User: A glutamate on an exposed strand of the target sits against a nanobody's CDR2 loop. The target is a thioredoxin-like fold domain-containing protein from a marine sediment metagenome.

Target: MKPNKVSITIISIPDCPPCDKLKIIIDDLLANNKFLKKYVTEVSIKRFSKKHNEFPVFQIYNNETGNLVYEVIGCYGQATVFWKLIKWIMPNGK

Starting nanobody: EVQLVESGGGVVQPGGSLRLSCVASRITVRDNFMAWYRQTPGNQRDWLATITIKGNTFYADSVKGRFTVSRDNAKNTVYLQMNSLRPEDTALYYCRDNDDDYWGQGTLVTVSS

Structure prediction before any mutation:
Amino acid sequence: MKPNKVSITIISIPDCPPCDKLKIIIDDLLANNKFLKKYVTEVSIKRFSKKHNEFPVFQIYNNETGNLVYEVIGCYGQATVFWKLIKWIMPNGK
Amino acid sequence: EVQLVESGGGVVQPGGSLRLSCVASRITVRDNFMAWYRQTPGNQRDWLATITIKGNTFYADSVKGRFTVSRDNAKNTVYLQMNSLRPEDTALYYCRDNDDDYWGQGTLVTVSS
Repeated sequence: MKPNKVSITIISIPDCPPCDKLKIIIDDLLANNKFLKKYVTEVSIKRFSKKHNEFPVFQIYNNETGNLVYEVIGCYGQATVFWKLIKWIMPNGK
Repeated sequence: EVQLVESGGGVVQPGGSLRLSCVASRITVRDNFMAWYRQTPGNQRDWLATITIKGNTFYADSVKGRFTVSRDNAKNTVYLQMNSLRPEDTALYYCRDNDDDYWGQGTLVTVSS
């Protein structure tokens, strides 16, 4: 089973401490985990979305298919972010 | 309303090249994941290529090495350069804003002798 490369987007607004916290959590995970750093190819901040009225929005794209595979509103702890990344990097048991 | 308008399709011989364009309005291509798909009759649309917000590019195995996605942010346009075209590349080609799930109308590419 071959891991997927993924991209992360954080949809953020000005003056949003939970947006800032989520970015810090993601940066810290990538700085301290070589596997995640290899397979998370991009972390981007998008400053506006007319589709969303609560922030931050945490998005994962699968680069190997071009699809948005995960989207959730809110700031989660480091362990939760880690396991969501692992889920979408690793195929579902295949 | 968001519009994506593809152009540049046509008839080309095997081994030939085409460059497709996708002009966007009411979204900014720099700020969105933009993608190319293609569709043959009776089949689902197949993903071909993505250009990310930071400009990284990703390709389906079937087109890797032959197709190149790019963008011109000043013209709000996404391109697909298609080289070494084969008869199986004959399809309707679509530009998509993958973030917001908007599609263009498509541009037809026919590869035949």

How should I read the trials?

Advisor: Every structure and outcome here is computed, and none is measured. That glutamate is Glu42, with both chains numbered sequentially rather than by an antibody scheme. Changed residues are always the binder's, and the partners they touch are the target's. Each trial is compared with the baseline, the best design so far.

User: The first trial combines T52K, I53R, F58I and R96M. Thr52 hydrogen-bonds to Glu42, Ile53 rests on Ser44, Phe58 rests on Asn63, and Arg96 grazes Asn67. Is binding increased, decreased or unchanged?

Advisor: Predicted to decrease. The variant has no reliable placement on the target, so its contacts are unknown and no single change can be blamed.

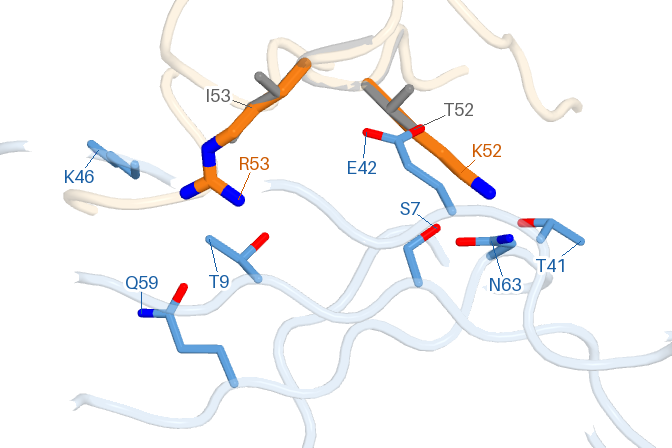
T52K and I53R overlaid on the baseline pose near Glu42 and Lys46, with old side chains gray, new ones orange and target residues blue. These views use one predicted model apiece and draw its polar contacts as dashes; the text follows the consensus of the predictions, so the two can differ.

User: Take T52Y with D100E. Thr52 bonds to Glu42, and CDR3's Asp100 forms a salt bridge with Lys51. Where does this variant stand?

Advisor: Behind the baseline in predicted binding, with an uncertain pose. Glutamate keeps the charge, so I suspect the bulky tyrosine, though neither is tested alone.

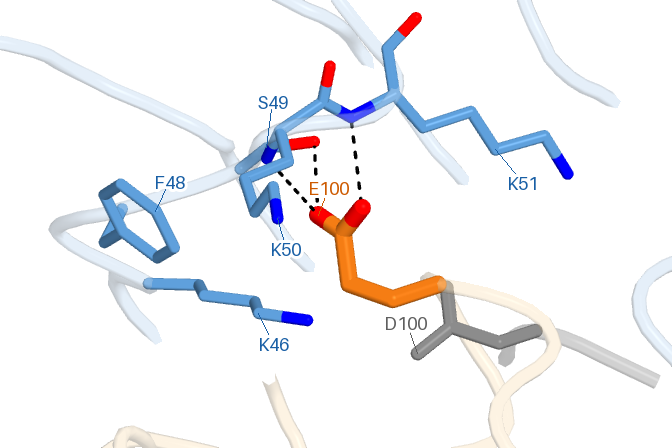
D100E near target Lys46, Ser49, Lys50 and Lys51.

User: Asn56 also hydrogen-bonds to Glu42. What's the likely effect of N56D?

Advisor: Likely a loss in binding, and no dependable pose emerges. Aspartate replaces an amide donor with a negative charge, which probably repels Glu42.

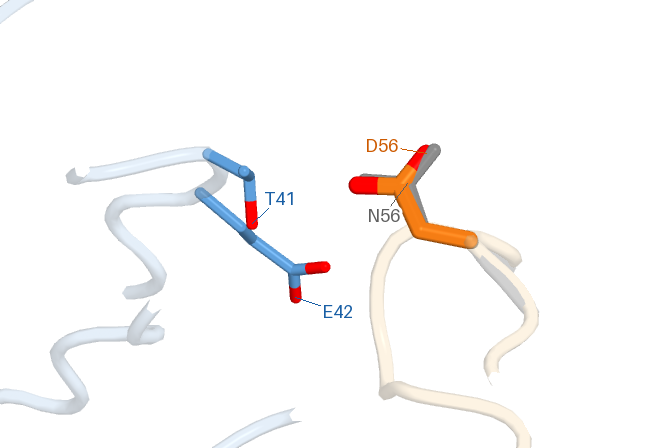
N56D overlaid on the baseline pose beside target Thr41 and Glu42.

User: T52G and N56Y replace both those Glu42 partners. Is that a stronger or weaker candidate?

Advisor: Weaker, the prediction suggests, with its position unresolved. Glycine has no side chain to donate a bond, and tyrosine's hydroxyl probably reaches too far.

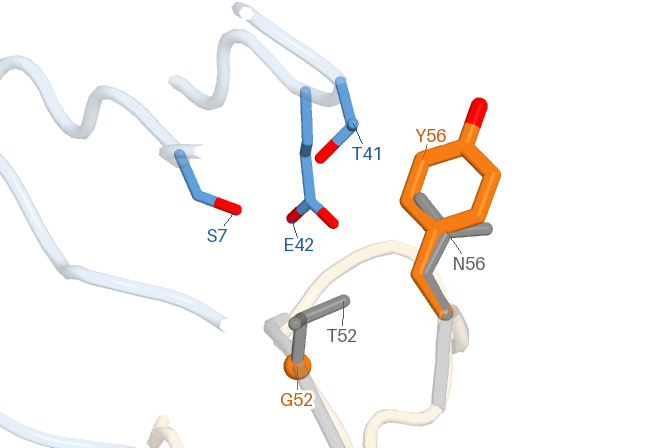
N56Y and T52G overlaid on the baseline pose near target Ser7, Thr41 and Glu42.

User: Consider D31L, N32F, K54W and D100Y. Asp31 skims Lys46, Asn32 hydrogen-bonds to it, Lys54 bonds to Glu42 and the Val43 backbone, and Asp100 pairs with Lys51. Could these boost binding?

Advisor: No, they are expected to reduce it. No clear arrangement is found, perhaps because so many polar contacts give way to greasy side chains.

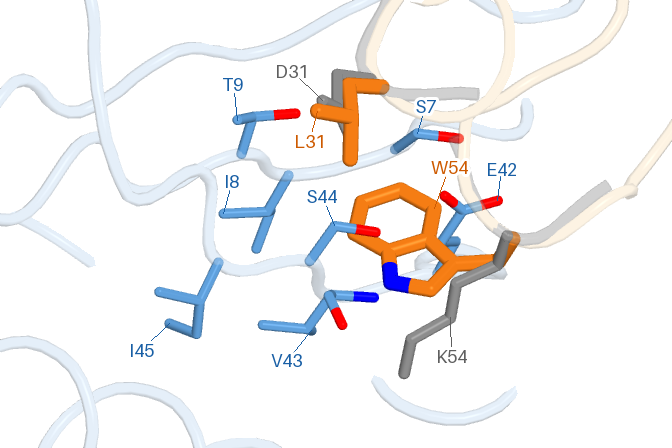
K54W and D31L overlaid on the baseline pose near target Glu42, Val43 and Ser44.

User: What about D31F, I53V, N56F and D99V? Asp31 brushes Lys46, Ile53 meets Ser44, and Asn56 bonds to Glu42. Asp99 pairs with Lys46 and bonds to Tyr61 and Lys51. Is the association weakened or strengthened?

Advisor: Weakened, as modelled, and the docking is uncertain. Losing Asn56's amide again could contribute.

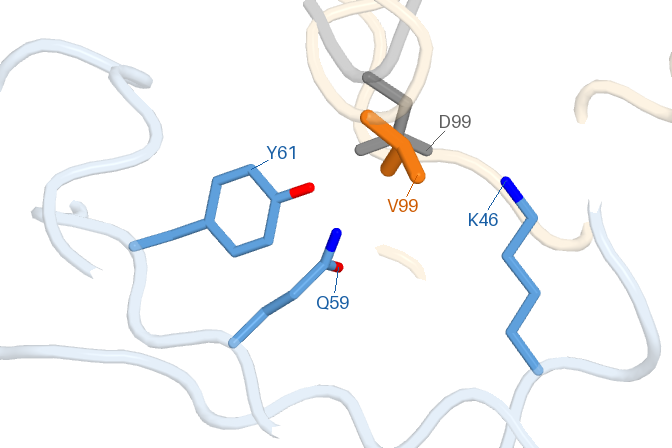
D99V near target Lys46, Gln59 and Tyr61.

User: Thr52 both touches and hydrogen-bonds to Glu42. How would you classify T52I alone?

Advisor: Predicted binding decreases, without a trustworthy pose. Isoleucine keeps threonine's branching but is larger and lacks the hydroxyl, suggesting that Glu42 needs a small donor here.

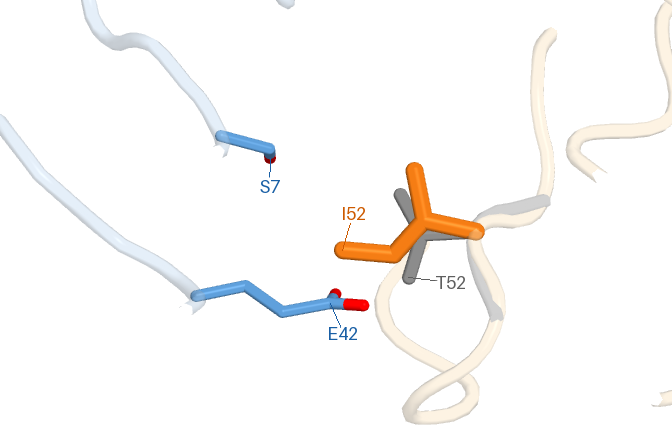
T52I overlaid on the baseline pose near target Ser7 and Glu42.

User: CDR1's Phe33 lies against Ser7 and Tyr61, and Asn98 bonds to the Gly66 backbone. Where do F33Y and N98L leave the design?

Advisor: Behind the baseline, by prediction. With no settled pose, the added hydroxyl and the lost amide cannot be judged separately.

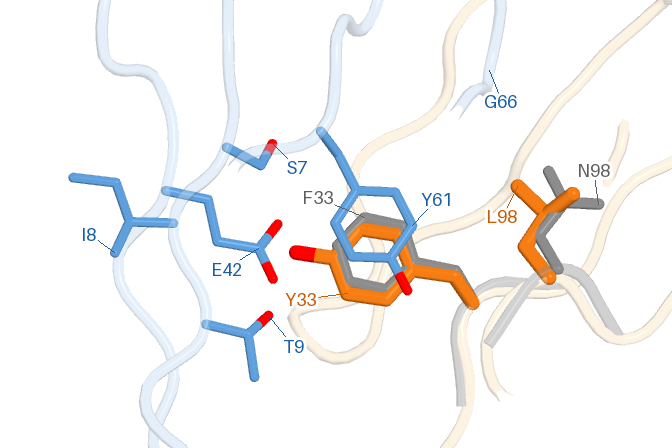
F33Y and N98L overlaid on the baseline pose near target Ser7, Thr9, Tyr61 and Gly66.

User: What's the likely effect of D100W, which removes Asp100's salt bridge to Lys51?

Advisor: Likely no real change in binding. Tryptophan lies against Lys50 and Lys51, while binder Tyr37 and Thr50 gain bonds to the backbones of target Thr65 and Asn63. These contacts may offset the lost bridge. The starting design remains the baseline.

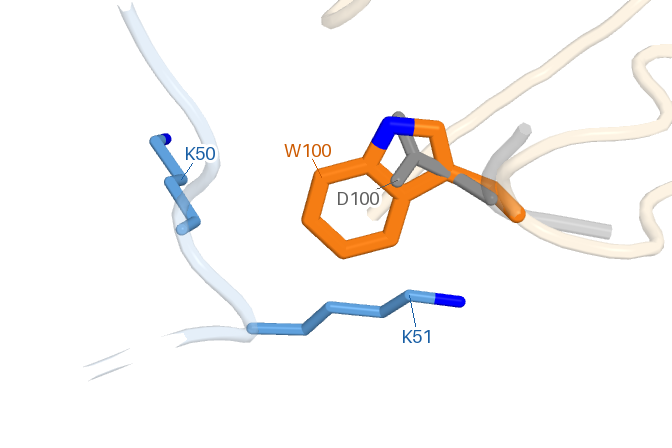
D100W beside target Lys50 and Lys51.

User: Now take D31M, F33S, T50D and T52R. Asp31 and Thr50 only graze Lys46 and Gly66 respectively, Phe33 covers Ser7 and Tyr61, and Thr52 bonds to Glu42. Stronger or weaker?

Advisor: Weaker in the prediction, with no convincing placement. Losing either Phe33's ring or Thr52's hydroxyl could be responsible.

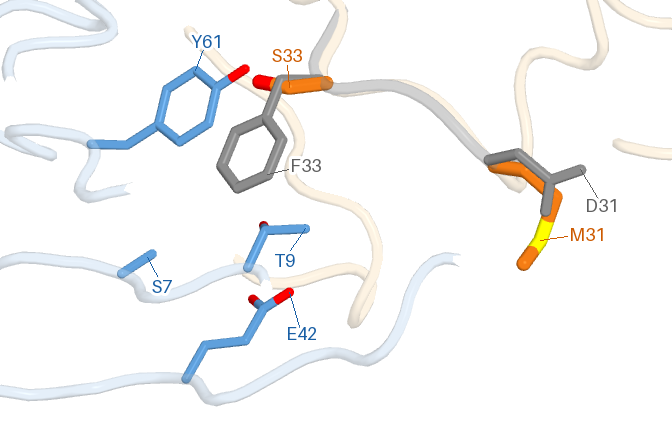
D31M and F33S overlaid on the baseline pose near target Ser7, Thr9 and Tyr61.

User: Could N32L, K54Y, F58W and R96G boost binding? Asn32 bonds to Lys46, Lys54 holds Glu42 and Val43, Phe58 touches Asn63, and Arg96 is just within reach of Asn67.

Advisor: No, they likely reduce it, and the pose is undetermined. The polar contacts of Asn32 and Lys54 may be missed, but that is not isolated.

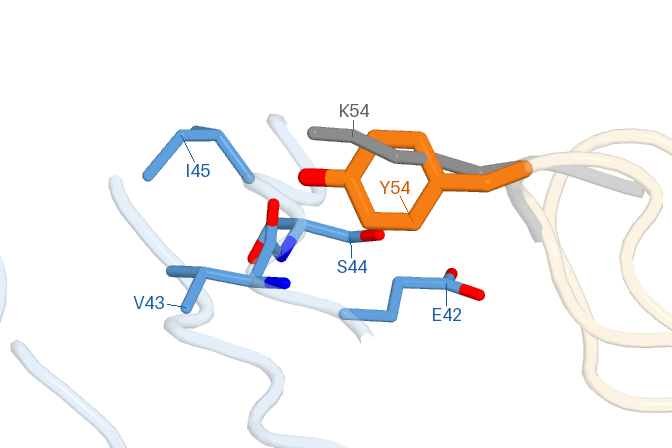
K54Y overlaid on the baseline pose near target Glu42, Val43 and Ser44.

User: Phe58 rests only on Asn63. Does F58W by itself weaken or strengthen the association?

Advisor: It is predicted to strengthen it greatly, and becomes the baseline. Trp58 spans Ser7, Tyr61, Asn63 and Gly66. The pose shifts, bringing binder Ile53 and Asp99 against Lys46. The larger ring probably fills space that phenylalanine leaves open, a benefit the previous trial's other changes apparently masked.

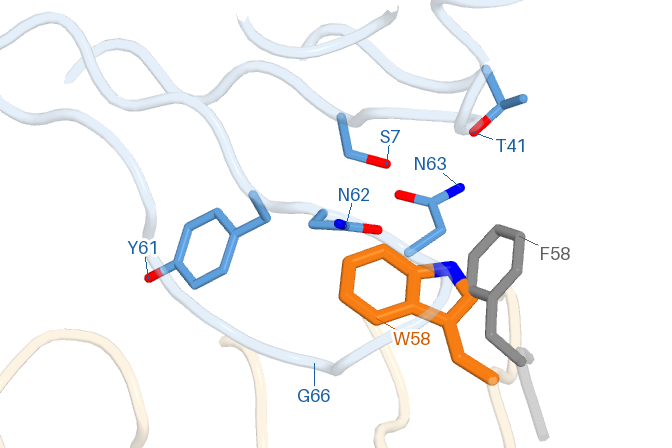
F58W among target Ser7, Tyr61, Asn63 and Gly66.

User: Ile53 now contacts Ser44 and Lys46. How would you classify I53L?

Advisor: Computed binding decreases, so Ile53 stays. Leucine touches the same residues, and the contacts don't explain the difference.

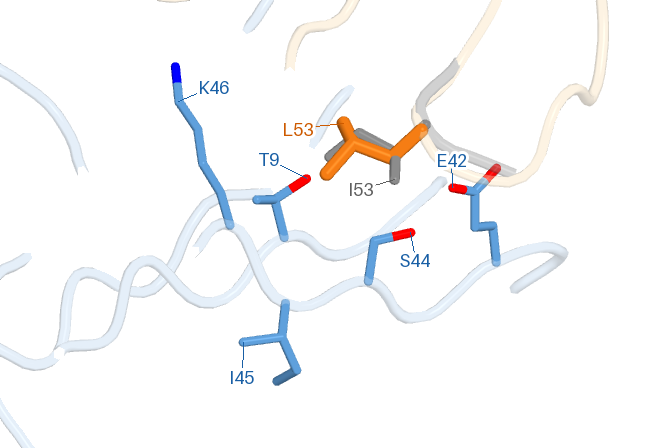
I53L near target Ser44 and Lys46.

User: Consider N98V, D99S, D100E and Y102F in CDR3. Asn98 bonds to the Gly66 backbone. In this baseline Asp99 and Asp100 both pair with Lys46, and bond to Lys51 and Ser49 respectively. Tyr102 has no stable partner. Where does the variant stand?

Advisor: Far ahead in predicted binding, and all four changes carry forward. Val98 rests on Tyr61, while Ser99 bonds to Tyr61 and keeps the main-chain bond to Lys51. Glu100 retains Lys46 and Ser49 and reaches the backbones of Lys50 and Lys51. Phe102 still lacks a steady partner. Elsewhere, binder Asp31 gains a main-chain bond to Lys46, and Lys54 touches Ser44. Glutamate's longer reach may help, but the credit belongs to the group.

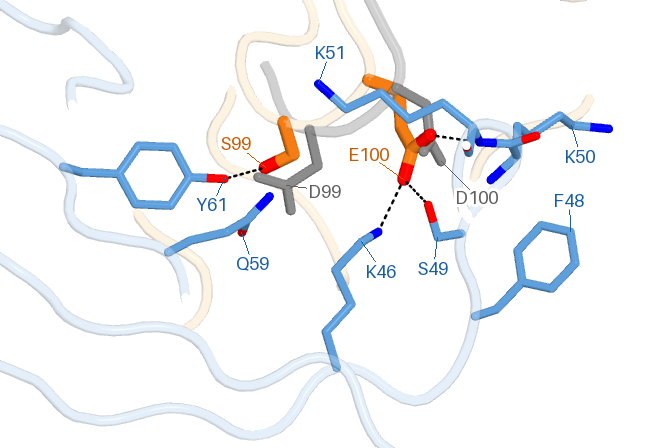
D99S and D100E near target Lys46, Ser49, Lys50, Lys51 and Tyr61.

User: What's the likely effect of F33Y with S99G? Phe33 sits on Ser7 and Tyr61, and Ser99 bonds to Tyr61 and Lys51.

Advisor: Likely a gain in binding, making this the baseline. Tyr33 keeps the ring contacts and adds a hydrogen bond to Thr9. Gly99 keeps only the main-chain bond to Lys51. Asp31 loses its Lys46 bond, and Glu100 no longer presses on Lys50. The Thr9 bond may outweigh these losses, although F33Y fared worse alongside N98L in the starting design and is never tested alone.

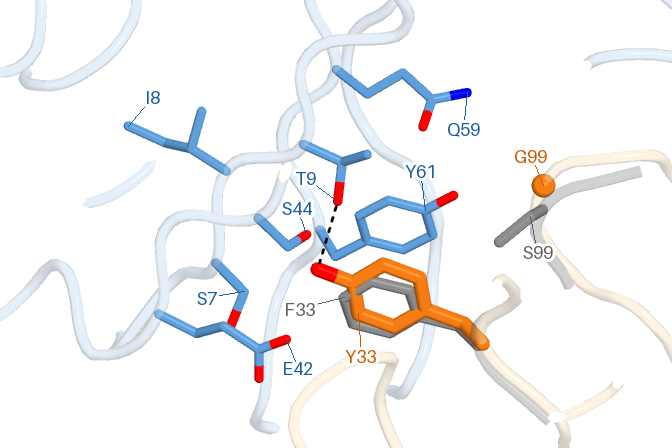
F33Y and S99G near target Ser7, Thr9 and Tyr61.

User: Trp58 covers Ser7, Tyr61, Asn63 and Gly66. Would W58F make a stronger or weaker candidate?

Advisor: Weaker, the modelling suggests, so Trp58 stays. Phenylalanine reaches only Asn63. Binder Ile53 gains a main-chain bond to Glu42, but Thr52 stops packing against that residue. The reversal supports the idea that this patch needs the larger ring.

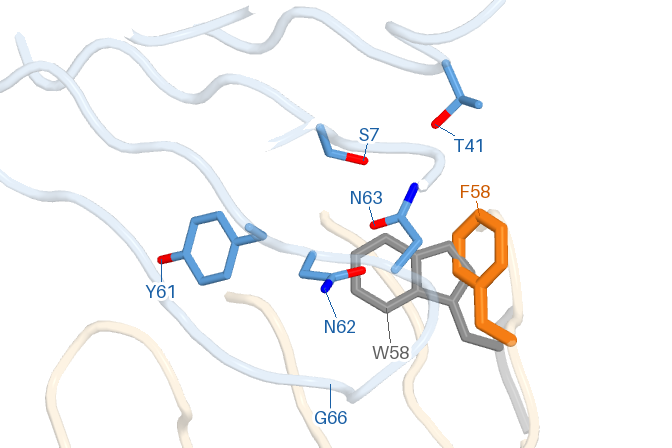
W58F near target Ser7, Tyr61, Asn63 and Gly66.

User: Which design is best overall, and what does this target want?

Advisor: The best carries F33Y, F58W, N98V, D99G, D100E and Y102F. It is predicted to bind far better than the start, with a confidently modelled interface.

Final nanobody: EVQLVESGGGVVQPGGSLRLSCVASRITVRDNYMAWYRQTPGNQRDWLATITIKGNTWYADSVKGRFTVSRDNAKNTVYLQMNSLRPEDTALYYCRDVGEDFWGQGTLVTVSS

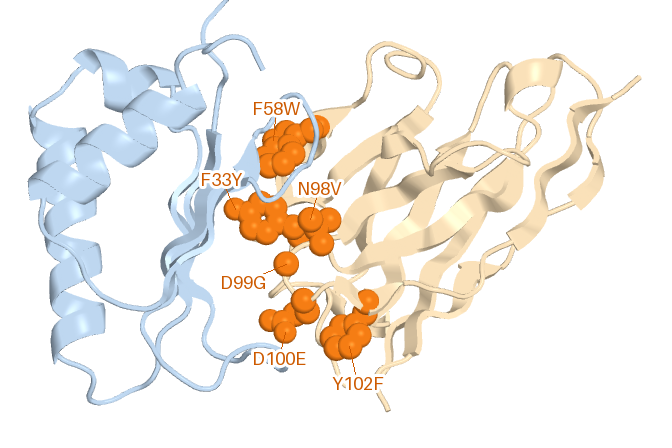
The whole final complex, with the target pale blue, the binder pale orange and side chains that differ from the start as orange spheres.

The predictions favor small, neutral donors at binder positions 52 and 56 facing target Glu42, with Ile53 and Lys54 along the same strand. Around target Ser7 and Tyr61 they favor aromatic cover, most clearly from Trp58. Tyr33 adds a bond to Thr9, Val98 meets Tyr61, and framework Trp47 lies on the target's Glu64 to Gly66 loop.

For the target's lysine-rich stretch, the favored design uses Asn32 and Glu100 against Lys46, the Gly99 main chain against Lys51, and Val2 and Phe102 against Lys50. None of these residues is tested singly.

The predictions argue against an acid at binder position 56, a hydrophobic replacement for Thr52, leucine at 53 and a smaller ring at 58.